User: How can an antibody grip a patch where greasy side chains lie among charged ones, without burying a charge that has no partner? The target is an antibiotic biosynthesis monooxygenase from Bacillales.

Target: MFVKVYQYHIRPESEQELLHIQQKAGGIYRNYIEVQTTFLQNKEDKTLWTEISSFQSEEDYHKLLPLINKDPRIQDLYRRFEFLLISGIKEESYYKKDENQGGAKSD

Starting Fv: VH: QVQLVQSGAEVKKPGASVKVSCKASGYTSTFVFIHWVRQAPGQGLEWMGRIYFSMGFPKYAPRLQDRVTMTRDTSTSTVYMELSSLRSEDTAVYYCARNESADGFDYWGQGTTVTVSS VL: DVVMTQSPLSLPVTLGQPASISCKSSQSLVDSDGNTFLHWFQQRPGQSPRRLIYKVSNRASGVPDRFSGSGSGTDFTLKISRVEAEDVGVYYCMQLMQFPLTFGQGTRLEIK

Folding the sequences together gives this model.
């Protein structure tokens, strides 16, 4: 499982607009690719958000992401998101590891 | 009542830098964008960029991004715009403007004249 | 960049007569929820710009009701129903749909 983690700051008054944008974007993404996304607001700093997206396949992510990014609805939602930002976007990529991967697995 | 007060007029030579200040008075909210807009003599308006006052995070117009720096000082409620490697075409009145909401640009500074001449 | 094109660039008007200013954008200014990000500014001689109309048709506080805005998509109009001497100045449209923010060239309104 391939995981993308994004971290960014949003204007304090824009929480509802952020969630609206992300809900619509998530719906559009799922027309193209299997993805699960979690949005976390930092407990101490309400402007700080962490977005965690899990994809079944890194190959599918790289193949399908260019098509998603050309979708006019995604382009519009990204422009709206960009206006909410009060920081840069920190991005990191991960491979999910199961704690059982180090041993033989019975059914 | 919110008022944006800018620093005084500047005369500079080509190749120098200029730093213009914009101070908010009457209200000191930190949850605002301050934009910079310039106007060459007899010309229209050009957006230069914005800075979010609370975080100090700037966004620059691509045409100017290599020469412009925007900063802020929270203790004095002041933002700064610095333009380097000045050219005669940078002669303009420089305005700051506040954007508190998406409906934006509700308050403007009085303008700062910058003259670049040899 | 979104190009904003105003017409006319110079607008001589007789006192008490109507005036109309056109602004066209090179791209739609409407987002996926139907909000339109087009503003109008007035700059009187020797003064800073002031916001006149926001989001196409909403008058800013203190703006007389003789000013009105209309339009959709890429075509927008500012109207003054009866021009007064204090209306002399330059009028700008501006888009807030995407970065960089961009203005029209300006329309100089003069009393003839």
């Amino acid at each position: 499982m391939f995981v993308k983690v994004y971290q960014y700051h949003i204007r304090p008054e824009s929480e509802q607009e952020l969630l609206h944008i992300q809900q619509k974007a998530g719906g559009i993404y799922r027309n193209y690719i299997e993805v699960q996304t979690t949005f976390l607001q930092n407990k101490e700093d309400k402007t700080l958000w962490t977005e965690i997206s899990s994809f079944q396949s890194e190959e599918d992510y790289h193949k399908l992401l260019p098509l998603i990014n050309k979708d006019p609805r995604i382009q519009d939602l990204y422009r709206r998101f960009e206006f909410l930002l009060i920081s840069g976007i920190k991005e990191e990529s991960y491979y999910k590891k199961d704690e059982n991967q180090g041993g033989a697995k019975s059914d | 009542q919110v008022q944006l007060v800018q620093s005084g007029a500047e005369v500079k030579k080509p190749g120098a830098s200029v730093k213009v200040s914009c101070k908010a008075s009457g209200y000191t909210s930190t949850f605002v964008f301050i934009h910079w807009v310039r106007q060459a003599p007899g010309q229209g308006l050009e957006w230069m960029g914005r800075i979010y006052f609370s975080m100090g995070f700037p966004k620059y117009a691509p045409r100017l991004q290599d020469r412009v720096t925007m900063t802020r000082d929270t203790s004095t409620s002041t933002v700064y715009m610095e333009l380097s490697s000045l050219r005669s075409e940078d002669t303009a009145v420089y305005y700051c403007a506040r954007n508190e909401s998406a409906d934006g640009f509700d308050y403007w500074g009085q303008g700062t004249t910058v003259t670049v001449s040899s | 960049d979104v190009v904003m094109t105003q017409s006319p660039l110079s607008l001589p008007v007789t006192l008490g007569q109507p005036a109309s200013i056109s602004c066209k954008s090179s791209q739609s200014l409407v987002d996926s929820d139907g909000n339109t990000f087009l503003h109008w500014f007035q700059q009187r001689p020797g003064q800073s710009p002031r916001r006149l109309i926001y989001k196409v048709s909403n008058r800013a506080s203190g703006v007389p009701d003789r000013f009105s805005g209309s339009g959709s998509g890429t075509d927008f109009t500012l109207k003054i129903s009866r021009v007064e001497a204090e209306d002399v100045g330059v009028y700008y449209c501006m888009q807030l749909m995407q970065f960089p923010l961009t203005f029209g060239q300006g329309t100089r309104l003069e009393i003839k």

Expert: The structures and the direction of every binding change come from computation, with no measurement to confirm them. HC and LC mark the antibody's heavy and light chains, unprefixed residues are the target's, and numbering is sequential along each chain. Initially, HC covers the loops around Arg11 and Ile86, while LC meets the helix bearing Arg79, Arg80, Glu82 and Phe83.

User: What do HC Phe31→Lys and HC Ala102→Arg do?

Expert: HC Phe31 rests on Pro12, and HC Ala102 has no lasting contact. The mutant ranks better and becomes the running best. HC Lys31 only grazes Arg11, but HC Arg102 reaches Phe83, as does LC Leu96. Covering that ring may explain the gain, though neither mutation is tested alone.

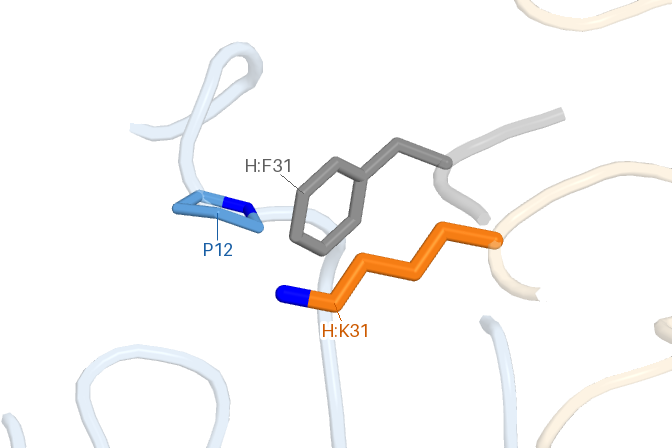
HC Phe31→Lys beside Pro12, with the old side chain gray, the new one orange and target residues blue. Throughout, dashed lines are the polar contacts of just the one model drawn; a bond that most other predictions lack is treated as absent in the text.

User: And HC Met55→Ser with HC Ser101→Trp?

Expert: HC Met55 lies against His9, Ile86 and Ser87, while HC Ser101 brushes Arg11. The pair is predicted to be beneficial and is carried forward. The new serine hydrogen-bonds to the Ile86 backbone, and the tryptophan leans on Glu13. Either that bond or the ring's broad surface could be responsible.

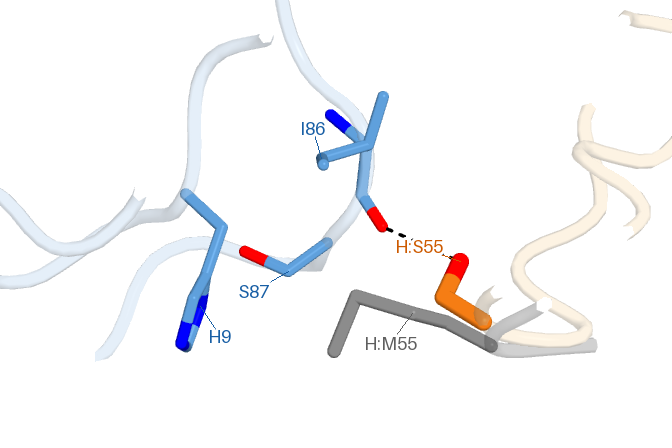
HC Met55→Ser near His9, Ile86 and Ser87.

User: What about LC Asp33→Asn and LC Phe99→Arg?

Expert: LC Asp33 sits near Glu17, hydrogen-bonds to His20 and forms salt bridges with Lys24 and Arg80. LC Phe99 contacts Glu82 and Phe83. This mutant ranks far worse than the running best and has no reliable pose. Removing an acid and adding a base probably suits this partly basic surface poorly.

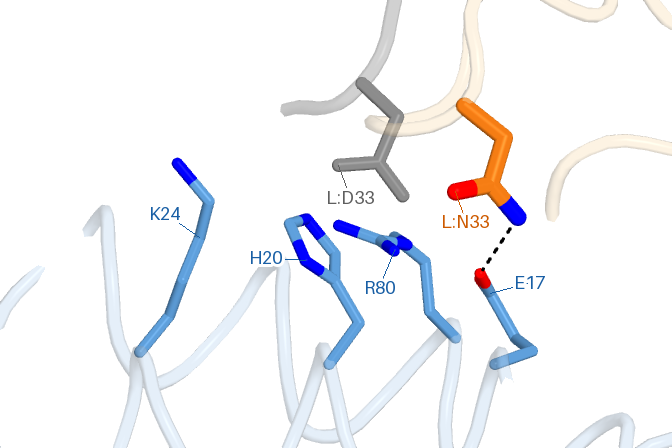
LC Asp33→Asn with Glu17, His20, Lys24 and Arg80.

User: How do HC Arg50→Ser and LC Leu101→Trp fare?

Expert: HC Arg50 skims Glu82, Phe83 and Leu85, and LC Leu101 presses on Phe83. The pair comes out far behind in the prediction. No trustworthy pose shows why, but a cavity at one position or crowding at the other could spoil the fit around Phe83.

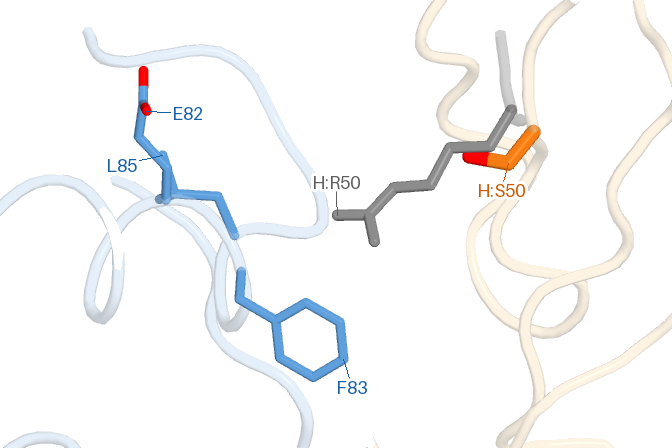
HC Arg50→Ser beside Glu82, Phe83 and Leu85.

User: What of HC Phe57→Ala, HC Glu100→Val and LC Gln98→Glu?

Expert: HC Phe57 spans Ile86, Ser87 and Gly88, the HC Glu100 backbone hydrogen-bonds to Arg11, and LC Gln98 lies on Arg79 and hydrogen-bonds to it. By the model, this mutant is much less likely to bind. The valine keeps the backbone bond and LC Glu98 pairs with Arg79, but the alanine reaches only Ser87. Lost ring packing plausibly outweighs the new salt bridge.

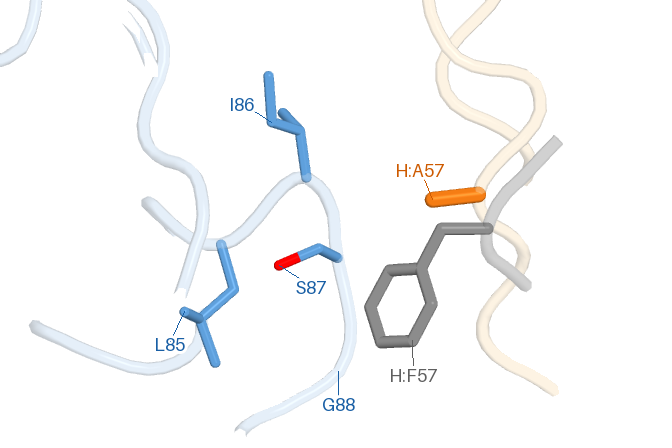
HC Phe57→Ala along the target loop from Leu85 to Gly88.

User: What does LC Phe99→Tyr do alone?

Expert: The phenylalanine touches Glu82 and Phe83. The mutation is predicted to be neutral and is not kept. Tyrosine retains only the Phe83 contact, suggesting that the ring does the work and the hydroxyl adds little.

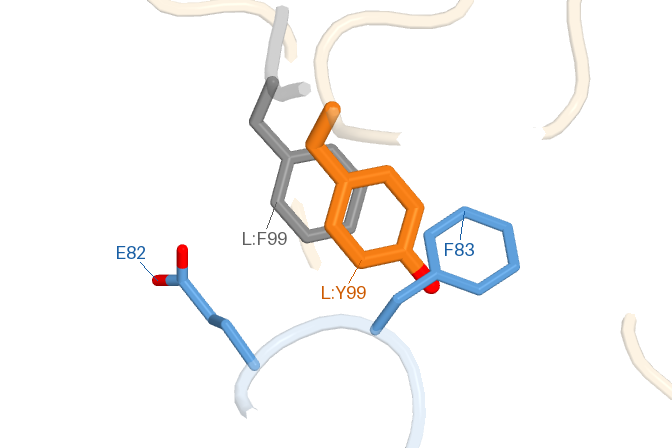
LC Phe99→Tyr next to Glu82 and Phe83.

User: And HC Phe57→His with LC Gln98→Trp?

Expert: The old residues engage the Ile86 loop and Arg79, respectively. The mutant ranks worse. The histidine hydrogen-bonds to the backbone of Ser87 and Gly88, while the tryptophan spreads over Asp76, Arg79 and Arg80 without the glutamine's hydrogen bond. These added contacts may not repay the cost of stripping water from polar groups.

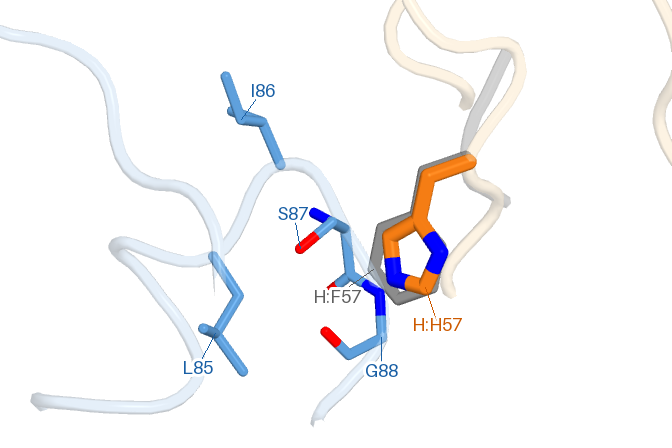
HC Phe57→His with Leu85, Ile86, Ser87 and Gly88.

User: How about HC Lys31→Gln?

Expert: In this comparison, HC Lys31 hydrogen-bonds to Arg11 through its backbone. The mutant comes out level in the prediction, so lysine stays. Glutamine keeps that bond and adds contact with Pro12, so a positive charge here seems dispensable.

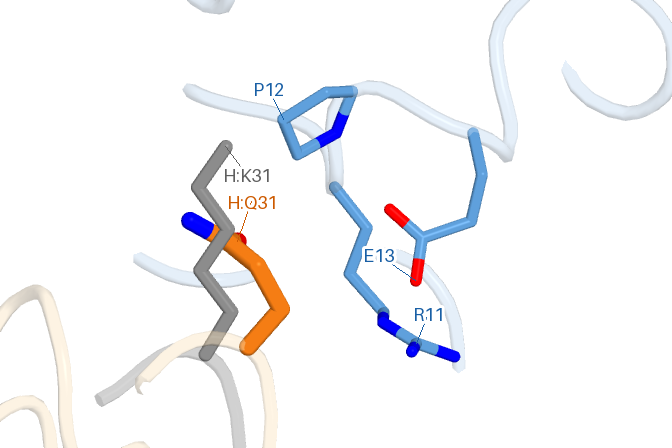
HC Lys31→Gln near Arg11, Pro12 and Glu13.

User: What happens with HC Phe57→Ser and LC Gln98→Leu?

Expert: HC Phe57 covers Ile86 through Gly88, and LC Gln98 hydrogen-bonds to Arg79. The pair is predicted to be strongly deleterious, leaving no dependable pose. Serine lacks the ring's surface and a leucine side chain cannot hydrogen-bond, so either loss could matter.

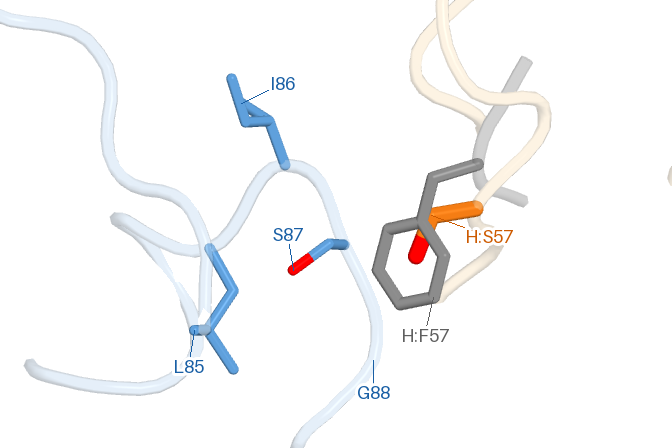
HC Phe57→Ser beside the stretch from Leu85 to Gly88.

User: And HC Arg50→Trp, HC Glu100→Met and HC Arg102→Gly?

Expert: HC Arg50 lightly touches Glu82, Phe83 and Leu85, HC Glu100 bonds to Arg11, and HC Arg102 lies on Phe83. The mutant ranks far worse. The tryptophan meets Phe83, but the methionine has no stable contact and the glycine merely grazes Glu13. Lost contacts and a floppier loop are both plausible causes.

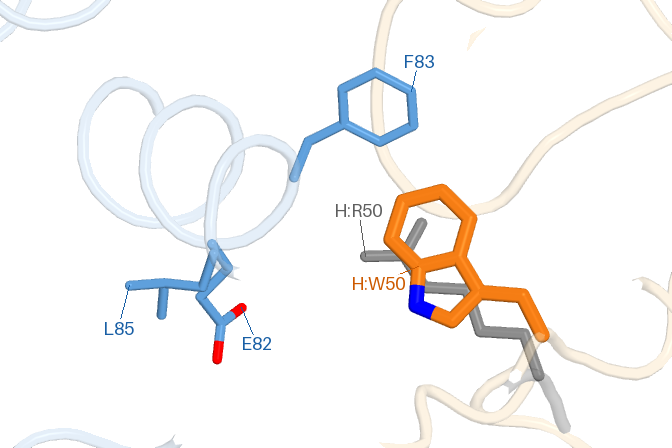
HC Arg50→Trp near Glu82, Phe83 and Leu85.

User: What about HC Phe57→Tyr, HC Glu100→Leu and LC Leu96→Ser?

Expert: The old residues contact the Ile86 loop, Arg11 and Phe83, respectively. This mutant comes out ahead in the prediction and is the new running best. Tyrosine preserves the loop packing, HC Leu100 keeps the backbone bond, and serine largely withdraws from Phe83. These contacts do not explain the gain.

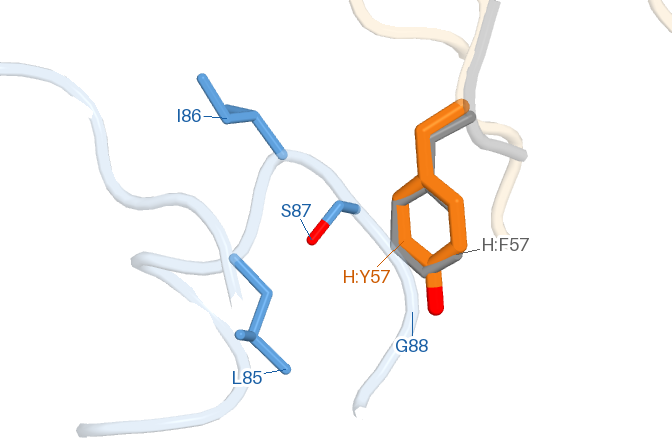
HC Phe57→Tyr with Leu85, Ile86, Ser87 and Gly88.

User: How do LC Asp33→Glu, LC Met97→Phe and LC Gln98→Trp fare?

Expert: LC Asp33 engages His20, Lys24 and Arg80, LC Met97 brushes Asp76, Arg79 and Phe83, and LC Gln98 rests on Arg79. The combination is predicted to be deleterious. The glutamate touches Gln16 instead, and both new rings settle on Arg80. The longer acid or the added bulk may shift the pose, costing the aspartate's salt bridges.

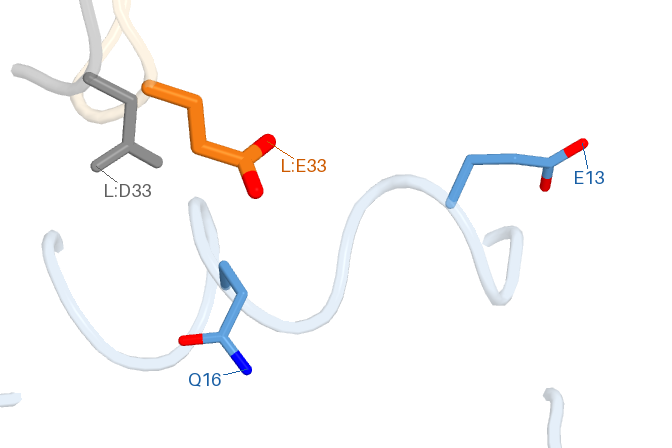
LC Asp33→Glu near Glu13 and Gln16, with the old binder laid onto the new pose.

User: What does LC Phe37→Tyr do?

Expert: LC Phe37 makes no consistent target contact. The mutant is more likely to bind, by the model, and becomes the running best. The tyrosine also stays off the target, yet HC Trp101 moves from Glu13 to Arg11 and Phe83, and HC Tyr57 gains Leu85. HC Tyr52 and HC Leu100 loosen their hold on Arg11. The effect is probably indirect, perhaps through how the loops sit together.

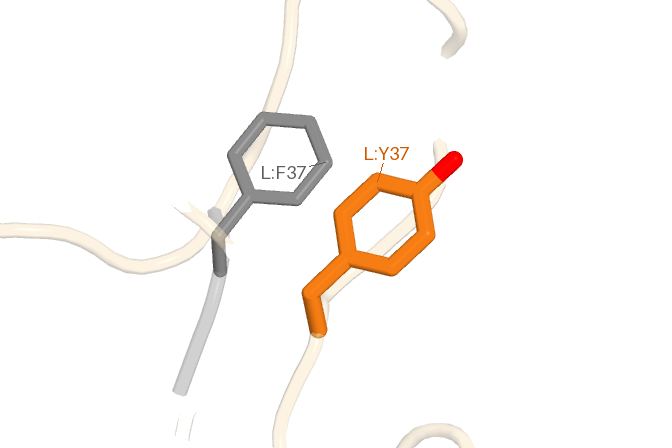
LC Phe37→Tyr, with no target residue close enough to draw.

User: And HC Ser55→Asp, LC Met97→Ser and LC Gln98→Glu?

Expert: HC Ser55 hydrogen-bonds to the Ile86 backbone, and both LC residues lie against Arg79. The mutant ranks far worse and cannot be placed reliably. Partly burying two new acids, or losing the methionine's packing, may be to blame.

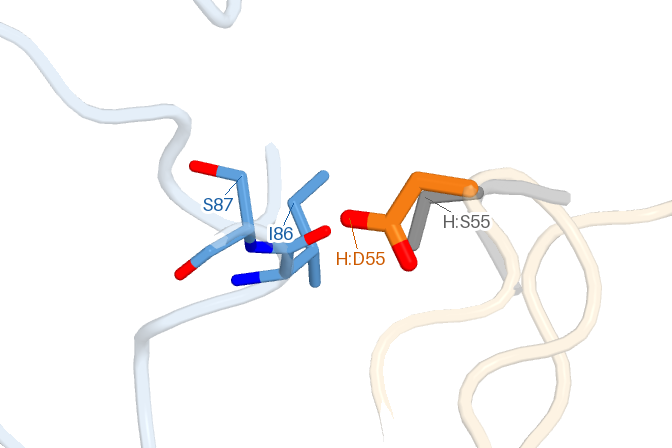
HC Ser55→Asp near Ile86 and Ser87, with the mutant laid onto the earlier pose.

User: What of HC Trp101→Glu, HC Arg102→Asp and LC Ser96→Met?

Expert: HC Trp101 covers Arg11, Phe83 and Leu84. HC Arg102 lies on Phe83 near the like-charged Arg79, and LC Ser96 skims Phe83. The mutant falls far behind in the prediction. The glutamate only grazes Arg11, the aspartate has no steady partner, and the methionine adds no packing. Covering Phe83 and Leu84 apparently matters more than complementing the target's arginines.

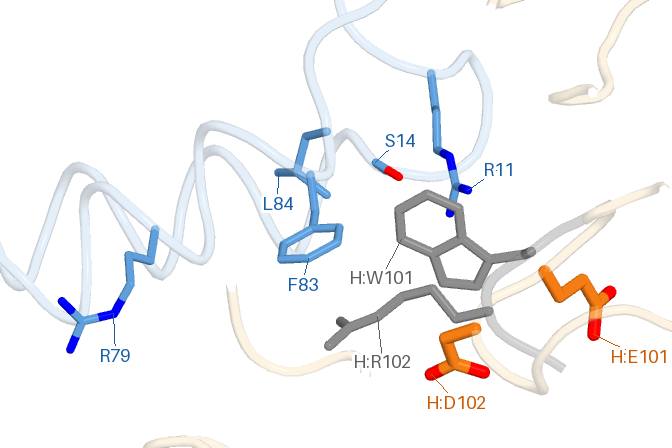
HC Trp101→Glu and HC Arg102→Asp with Arg11, Ser14, Arg79, Phe83 and Leu84.

User: How about HC Leu100→Phe and LC Phe99→Trp?

Expert: HC Leu100 just reaches Arg11, while LC Phe99 contacts Glu82 and Phe83. The pair is predicted to be strongly deleterious. HC Phe100 makes a backbone bond to Arg11, but the tryptophan contacts only Phe83, HC Arg50 loses a hydrogen bond to the Phe83 backbone, and HC Tyr57 leaves Leu85. The extra bulk may push neighbours out of place.

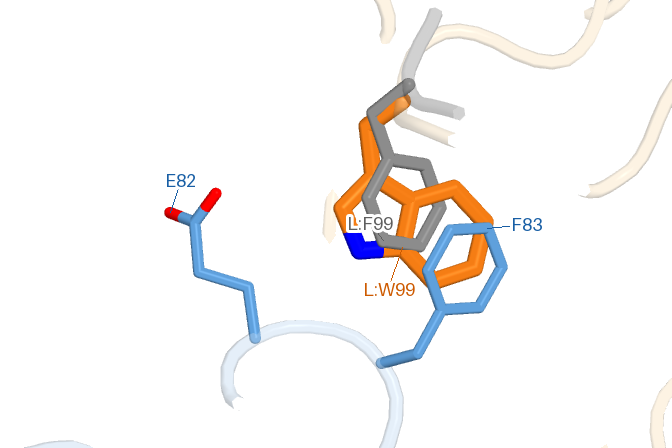
LC Phe99→Trp beside Glu82 and Phe83.

User: Which design is best overall?

Expert: It carries HC Phe31→Lys, HC Met55→Ser, HC Phe57→Tyr, HC Glu100→Leu, HC Ser101→Trp, HC Ala102→Arg, LC Phe37→Tyr and LC Leu96→Ser. It ranks far better than the start, with a confidently predicted interface.

Final Fv: VH: QVQLVQSGAEVKKPGASVKVSCKASGYTSTKVFIHWVRQAPGQGLEWMGRIYFSSGYPKYAPRLQDRVTMTRDTSTSTVYMELSSLRSEDTAVYYCARNLWRDGFDYWGQGTTVTVSS VL: DVVMTQSPLSLPVTLGQPASISCKSSQSLVDSDGNTYLHWFQQRPGQSPRRLIYKVSNRASGVPDRFSGSGSGTDFTLKISRVEAEDVGVYYCMQSMQFPLTFGQGTRLEIK

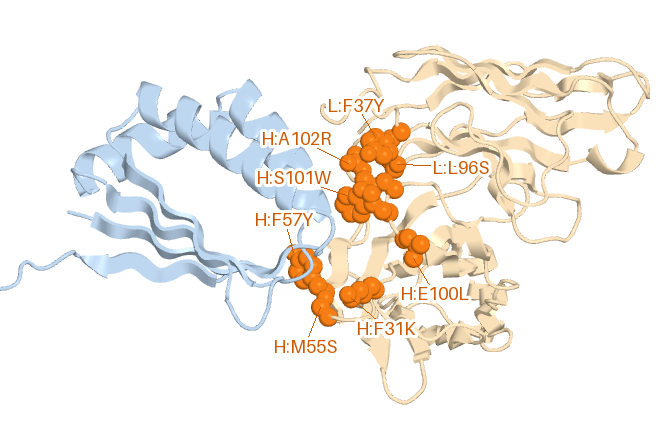
The whole final complex, with the target pale blue, the binder pale orange and the mutated side chains as orange spheres.

User: What does this target want from a binder?

Expert: The predictions favor enclosing Phe83 with HC Trp101, the long side chain of HC Arg102, LC Leu101, and phenylalanine or tyrosine at LC 99. Along the Ile86 loop, they favor phenylalanine or tyrosine at HC 57 and a small hydrogen-bonding residue at HC 55. Away from the target, tyrosine at LC 37 is the only gain isolated to one mutation.

Around this core, the modelled charges find partners: HC Lys59 with Glu82, LC Asp31 with Arg79, and LC Ser32 with Arg80. HC 31 accepts lysine or glutamine.

The predictions disfavor shrinking HC 57, placing acids at HC 55, 101 or 102, putting tryptophan at LC 99 or 101, and replacing HC Arg50, LC Asp33 or LC Gln98. Each of those warnings comes from combined mutations, so the individual blame remains uncertain.